# Mutating a minibinder against a sensor histidine kinase

The target was a sensor histidine kinase from Bradyrhizobium sp. SRL28, possibly just one domain of it, and the binder was a 68-residue minibinder. All structures and binding outcomes here were predicted by computation, and none was measured.

Target sequence: ATLTNAQAALRWLSSQPPNLEEVRQTLDHIVNDAKRAGEVINQIRALIKKAPARKDSIDVNNTILDVIALIRSEVLRHGVSLQTDLATGLPLIKGDHVELQQVILNLILNAVEAMSCVDEEARELRISTNTDTSNGVLFAARDTGPGLDPT

Starting design: SININPDGFEEFDEEYGLHYDLEHMRLLVIGENERLLFLFPEEPTEEQVEAAIERAREIYEEAVAEAQ

In silico complex, binder last:
């Protein structure tokens, strides 16, 4: 979004005559985005400082497989094709295995419900894990639903 | 709109769907067709959280660009 806004501002400035109102509006949008990003990071910093120490080491892929085994029949009942792409060699994470199961279960069930309005032959849920640049694990649940539009 | 606010997460950036789990050091990002959960092996540094947020923004913007 920021790159797109910067490109738009350059186009407005290059117009004949320059559209200075649109340049100002675009620049305000960029400034507000930067301020919001800084505020988000500060909020996360405050939450991290309050987080309690985690005690259990968790193999995320095993947790995911346990959840899939638990919900396989429900996913199939909804006509959802489930695909997995679980990376090997992931770092262990600290946390509570049961609570992580609950989070993953909720994410999967929400994805399944989001596809209820899609034709059954088009319902697909892809679950993947990867190591990310944050030295942690990235879990992703991707669906073929209409999307999570906040409107 | 579908309610996607799992137990234990606080929303702190609605535009990007950013949620943080105070007790489990997790970052949850909710996109249109994607649910991303970043899990840290230990308490993350500010730099690690910033990198995860930037990665989430990249994934979201790539998805939007491909939809156009």
């Amino acid at each position: 979004a920021t790159l797109t806004n910067a490109q738009a501002a350059l186009r407005w400035l290059s117009s004949q005559p320059p559209n200075l109102e649109e340049v100002r509006q675009t620049l305000d949008h960029i400034v507000n985005d930067a301020k919001r990003a800084g505020e988000v990071i500060n909020q996360i910093r405050a939450l991290i400082k309050k987080a309690p120490a985690r005690k259990d080491s968790i193999d995320v892929n095993n947790t995911i497989l346990d959840v899939i085994a638990l919900i396989r029949s429900e996913v199939l009942r909804h006509g959802v094709s489930l695909q997995t792409d679980l990376a090997t060699g992931l770092p262990l994470i600290k946390g509570d295995h049961v609570e992580l199961q609950q989070v993953i279960l909720n994410l999967i069930l929400n994805a399944v419900e989001a596809m209820s309005c899609v034709d059954e032959e088009a319902r697909e849920l892809r679950i993947s894990t990867n190591t990310d640049t944050s030295n942690g694990v990235l879990f992703a649940a991707r669906d073929t639903g209409p999307g999570l539009d906040p409107t | 709109s579908i309610n996607i606010n799992p137990d234990g997460f606080e929303e702190f950036d609605e535009e990007y769907g950013l949620h943080y789990d105070l007790e489990h050091m997790r970052l949850l990002v909710i996109g249109e067709n994607e649910r991303l959960l970043f899990l840290f092996p230990e308490e993350p540094t500010e730099e690690q959280v910033e990198a995860a947020i930037e990665r989430a923004r990249e994934i979201y913007e790539e998805a939007v660009a491909e939809a156009q």

The starting design laid its fourth strand alongside a target strand, with binder R35, L37 and L39 forming backbone hydrogen bonds to target A141, F139 and V137. Their side chains reached toward a target helix bearing L100, V103 and L107. Nearby, binder E34 and R35 formed salt bridges with target R142 and D143. Each new design was made from the running best and compared with it.

Design 1. Mutating R to Y at position 35 left predicted binding about the same. Tyrosine kept this strand residue's backbone bond to target A141 and its packing against L107, N110 and A111, but lost the salt bridge to D143. That charge pair therefore seemed dispensable when the packing was preserved. The starting design remained the running best.

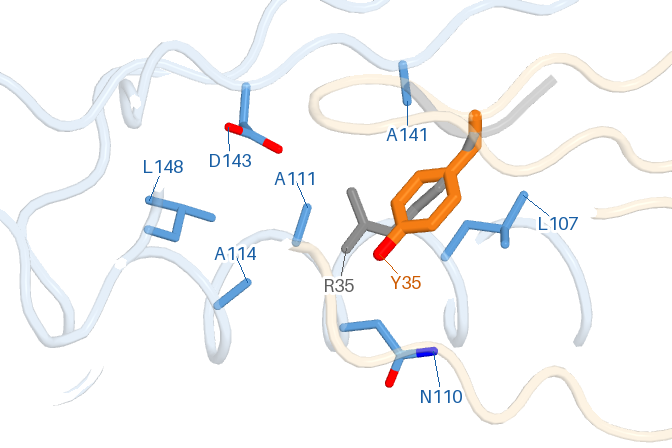
R to Y at position 35 near target L107, N110 and D143, with the old side chain gray, the new one orange and target residues blue. Throughout, dashed lines are the polar contacts of just the one model drawn; some don't hold up in repeat predictions, and the text doesn't count them.

Design 2. Changing L to A at position 37 made little difference to predicted binding and was not kept. Alanine held the strand pairing with target F139 but no longer reached V103 or L107. The pose shifted and binder L28 met target V103, perhaps offsetting the lost packing.

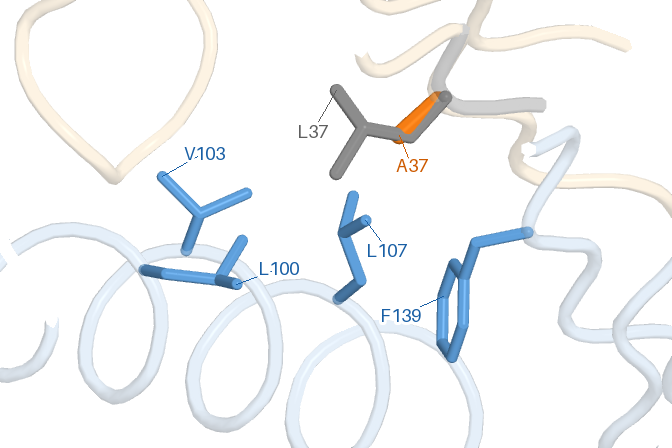
L to A at position 37, with target V103, L107 and F139.

Design 3. The mutation L to Q at position 22 was predicted to boost binding greatly. Neither residue, on the binder's second strand, touched the target consistently, and binder L37 lost its contact with target V103, so the contacts did not explain the gain. This design became the running best.

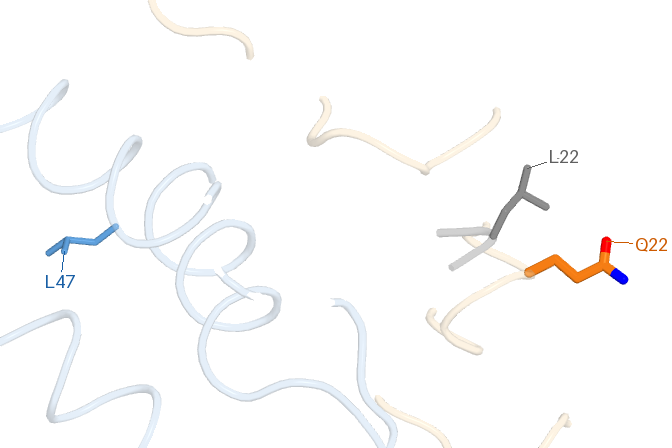
L to Q at position 22, with target L47.

Design 4. With P to K at position 41, the design was predicted to bind better. In the loop after the fourth strand, proline had rested against target I93, N135 and G136. Lysine kept the N135 contact and added a backbone hydrogen bond to it, as did binder E42 in the shifted pose. Proline has a constrained backbone with no amide hydrogen, so removing it may have mattered more than adding a charge. K41 was carried forward with Q22.

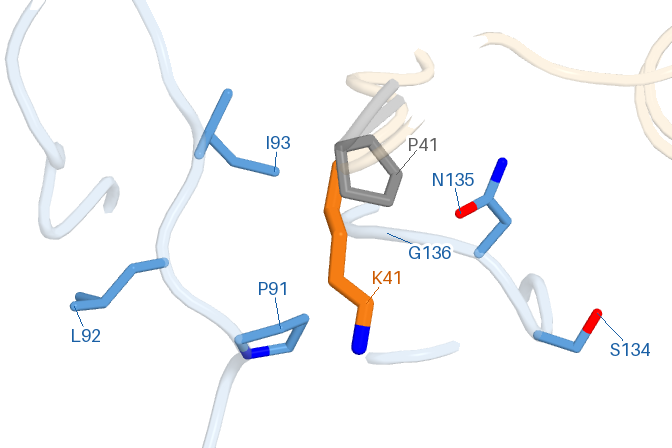
P to K at position 41, with target I93, N135 and G136.

Design 5. Together, A to G at position 52 and R to K at position 55 were predicted to diminish binding sharply. On the binder's helix, A52 had grazed target T133 and R55 had formed a salt bridge with target D132. Neither replacement held a contact. Lysine's shorter reach or glycine's tendency to loosen helices could have been responsible, but the two were not tested separately. Both were dropped.

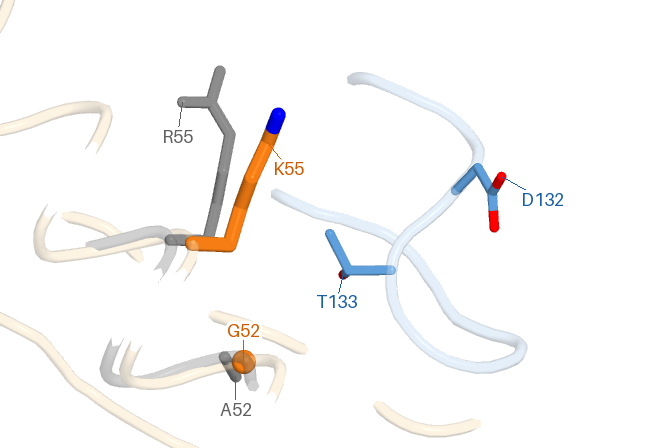
A to G at position 52 and R to K at position 55, with target D132 and T133.

Design 6. Combining D to V at position 21 with E to Y at position 42 was predicted to boost binding. Where aspartate had made no lasting contact, valine brushed the hydrophobic target helix residues I41 and I48. Tyrosine gave up the loop's bond from position 42 to target N135. As the pose shifted, binder E10 gained a salt bridge to target R45, and binder H19 and E23 met target I41 and I48, while some fourth-strand contacts disappeared. Closer engagement of this helix plausibly helped, though neither mutation could be credited alone. Both joined the running best.

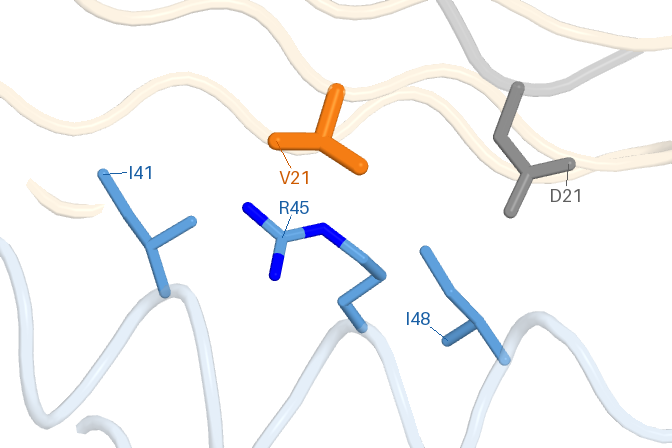
D to V at position 21 near target I41, R45 and I48, with the old binder overlaid on the new pose.

Design 7. A design carrying E to V at position 23 and K to P at position 41 was predicted to bind worse. Valine lost the glutamate's packing against target I48 and K49, while proline settled against target I93 and N135, which lysine by now only skimmed. The binder moved, losing contacts with target I41, I44 and R45. That retreat from the helix may have been the cost, although the pair left the responsible mutation unclear. Neither was kept.

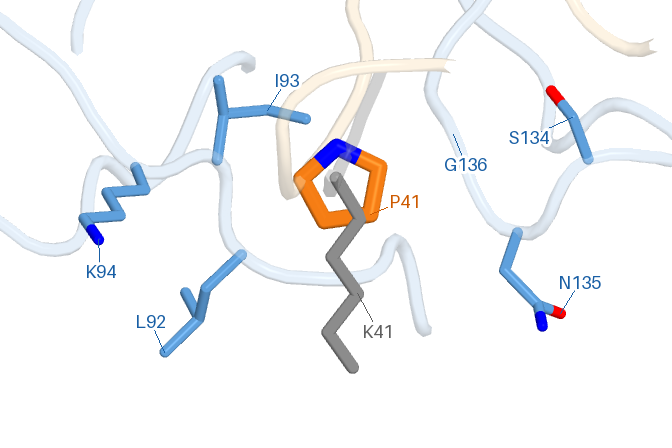
K to P at position 41, with target I93 and N135.

Design 8. Predicted binding held steady after I to V at position 59. This helix residue lay at the fringe of the interface, lightly touching target L138 and R142, and valine still grazed R142. The missing methyl group apparently contributed little, and the running best stood.

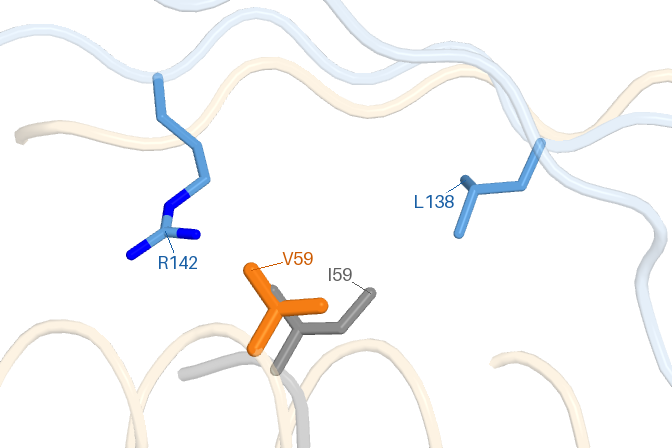
I to V at position 59, with target L138 and R142.

Design 9. Mutating R to Y at position 26 had no clear effect on predicted binding. On the third strand, arginine had hydrogen-bonded to the backbone of target K94. Tyrosine instead lay against target I48 and E99 and hydrogen-bonded to E99. This looked like an even trade, and R26 stayed.

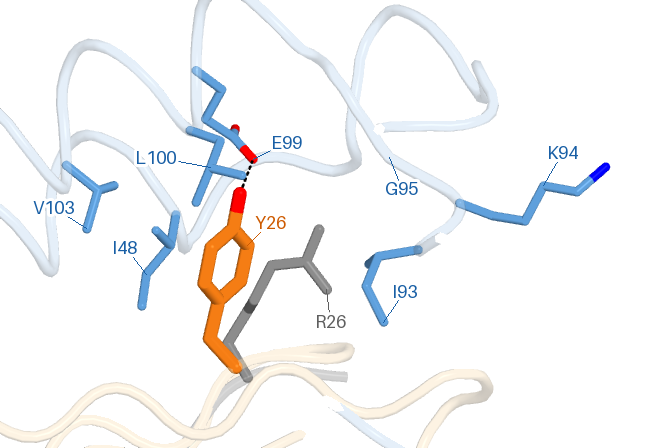
R to Y at position 26, with target I48, K94 and E99.

Design 10. With L to I at position 39, the design was predicted to bind about as well. Both isomers nestled among target V60, I93, L100 and V137 and kept the backbone bond to V137, suggesting that this hydrophobic pocket accepted either shape. Binder E34 regained its salt bridge to target R142 without evident benefit. L39 was retained.

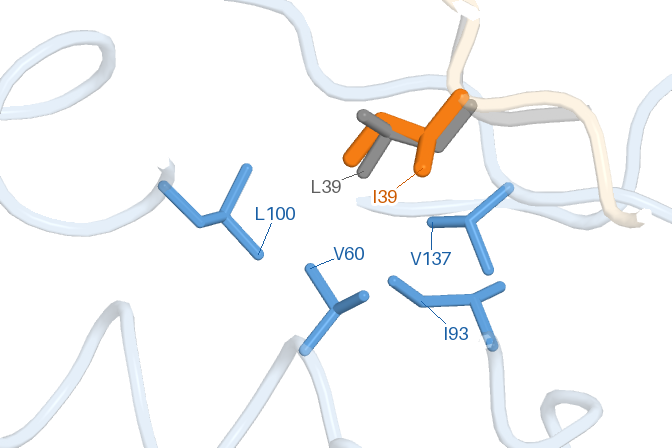
L to I at position 39, with target V60, I93, L100 and V137.

Design 11. The mutation K to L at position 41 was neutral for predicted binding. Leucine replaced lysine's glancing contacts with packing against target P91, I93 and N135 and backbone bonding to N135. However, binder F40 and Q48 let go of target S134, possibly cancelling the gain. The running best kept K41.

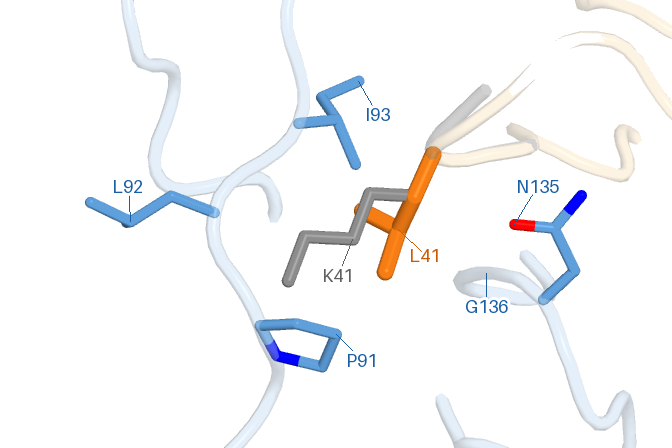
K to L at position 41, with target P91, I93 and N135.

Design 12. Changing L to I at position 28 left predicted binding essentially unchanged. From the third strand, leucine had spanned target I44 and L107, whereas isoleucine reached only I44. Firmer contact between binder V21 and target I41 may have compensated. The mutation was not adopted.

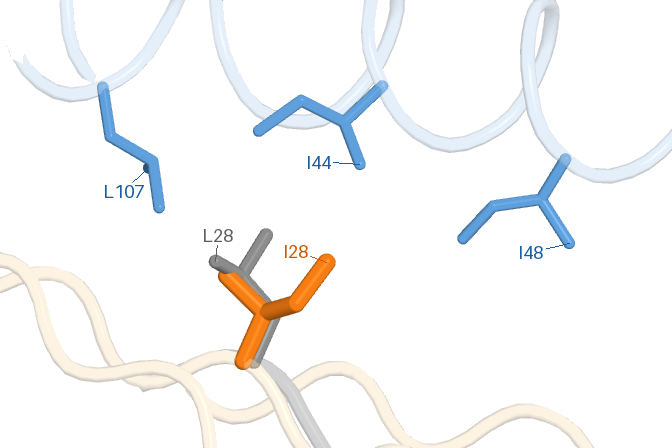
L to I at position 28, with target I44, I48 and L107.

Design 13. Pairing L to E at position 37 with F to E at position 38 was predicted to diminish binding greatly. Binder L37 had paired with target F139, and binder F38 had lain against target D132 and L138. The mutant could not be placed reliably, so its contacts were unknown. Burying two carboxylates along a largely hydrophobic strand, near target D132, was probably unfavorable. Both mutations were discarded.

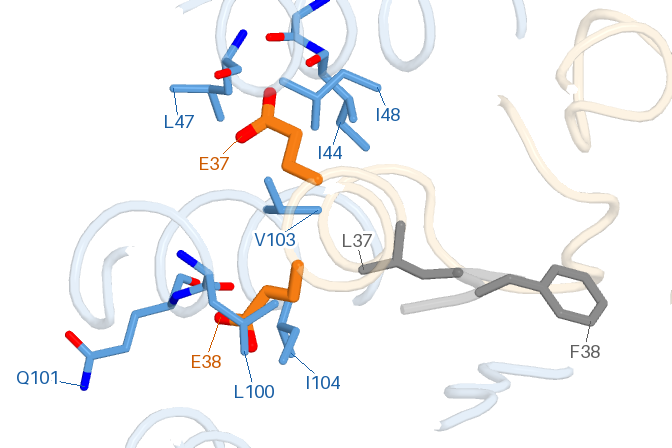
L to E at position 37 and F to E at position 38, overlaid on the earlier design's pose, with target I44, I48, L100 and V103.

Design 14. With L to Y at position 37, the design was predicted to bind far worse and was set aside. Leucine had sat against target F139, but no dependable arrangement emerged for tyrosine. Since alanine had been tolerated in the starting design, the likelier problem was fitting a bulky ring with a polar tip into a confined, nonpolar site.

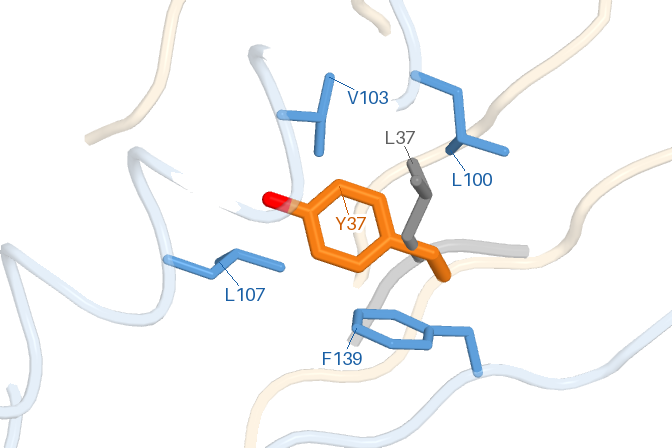
L to Y at position 37, with target L100, V103, L107 and F139.

Design 15. Mutating K to M at position 41 scarcely altered predicted binding. Methionine made firmer contact than lysine, lying against target P91 and N135 and bonding to the N135 backbone, but binder F40 and Q48 lost target S134. As with leucine, the loop seemed to exchange one set of contacts for another, and K41 stayed.

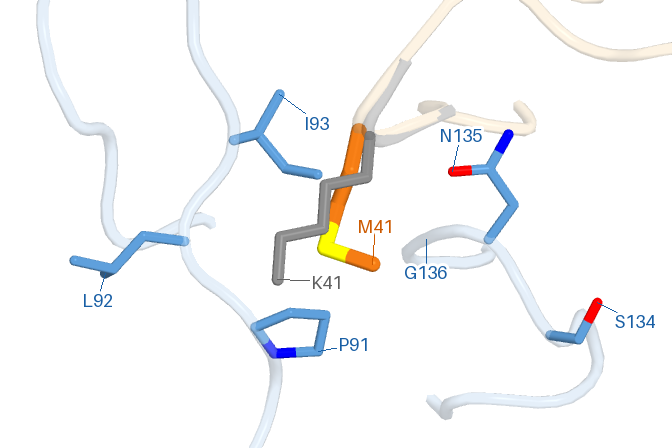
K to M at position 41, with target P91, S134 and N135.

Design 16. The mutation E to L at position 23 was predicted to diminish binding severely and was rejected. Glutamate had rested against target I48 and K49, whereas leucine found no stable partner. The binder shifted, and its E10, H19 and L28 lost target R45, I41 and I44, just as in design 7. Glutamate, perhaps suited by its charge to target K49, appeared to hold this pose in a way that neither hydrophobic replacement did.

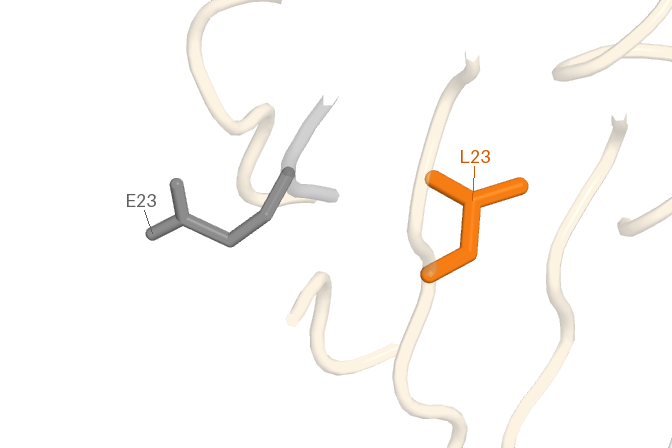
E to L at position 23, with the old binder overlaid on the new pose.

The overall best was design 6, which was predicted to bind far better than the start, with a confidently modelled interface. It carried D to V at position 21, L to Q at position 22, P to K at position 41 and E to Y at position 42.

Final design: SININPDGFEEFDEEYGLHYVQEHMRLLVIGENERLLFLFKYEPTEEQVEAAIERAREIYEEAVAEAQ

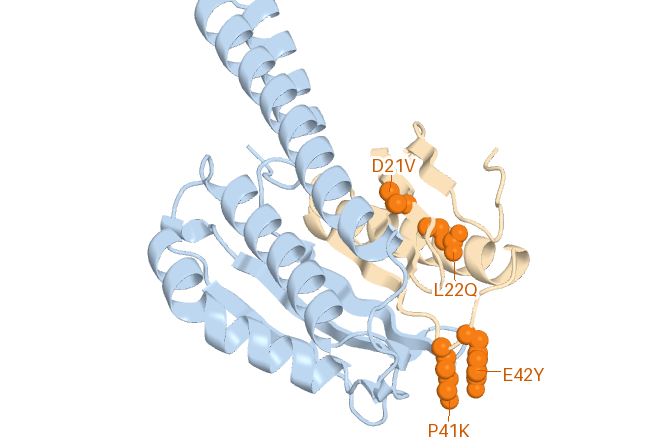
The final complex, with the target pale blue, the binder pale orange and side chains that differ from the start as orange spheres.

Against this target, the predictions favored a binder whose residues 35 to 39 paired with the target strand from V137 to A141. Binder position 35 accepted arginine or tyrosine, position 37 a small or medium aliphatic side chain, and position 39 leucine or isoleucine. They also favored contact with the target helix from I41 to K49, made by binder E10, H19 and E23 once V21 and Y42 had arrived together. Glutamine was preferred to leucine at binder position 22. At position 41, lysine was preferred to proline, and leucine or methionine served about equally well. The binder changes to avoid were tyrosine at 37, paired glutamates at 37 and 38, an aliphatic residue at 23, and glycine at 52 combined with lysine at 55.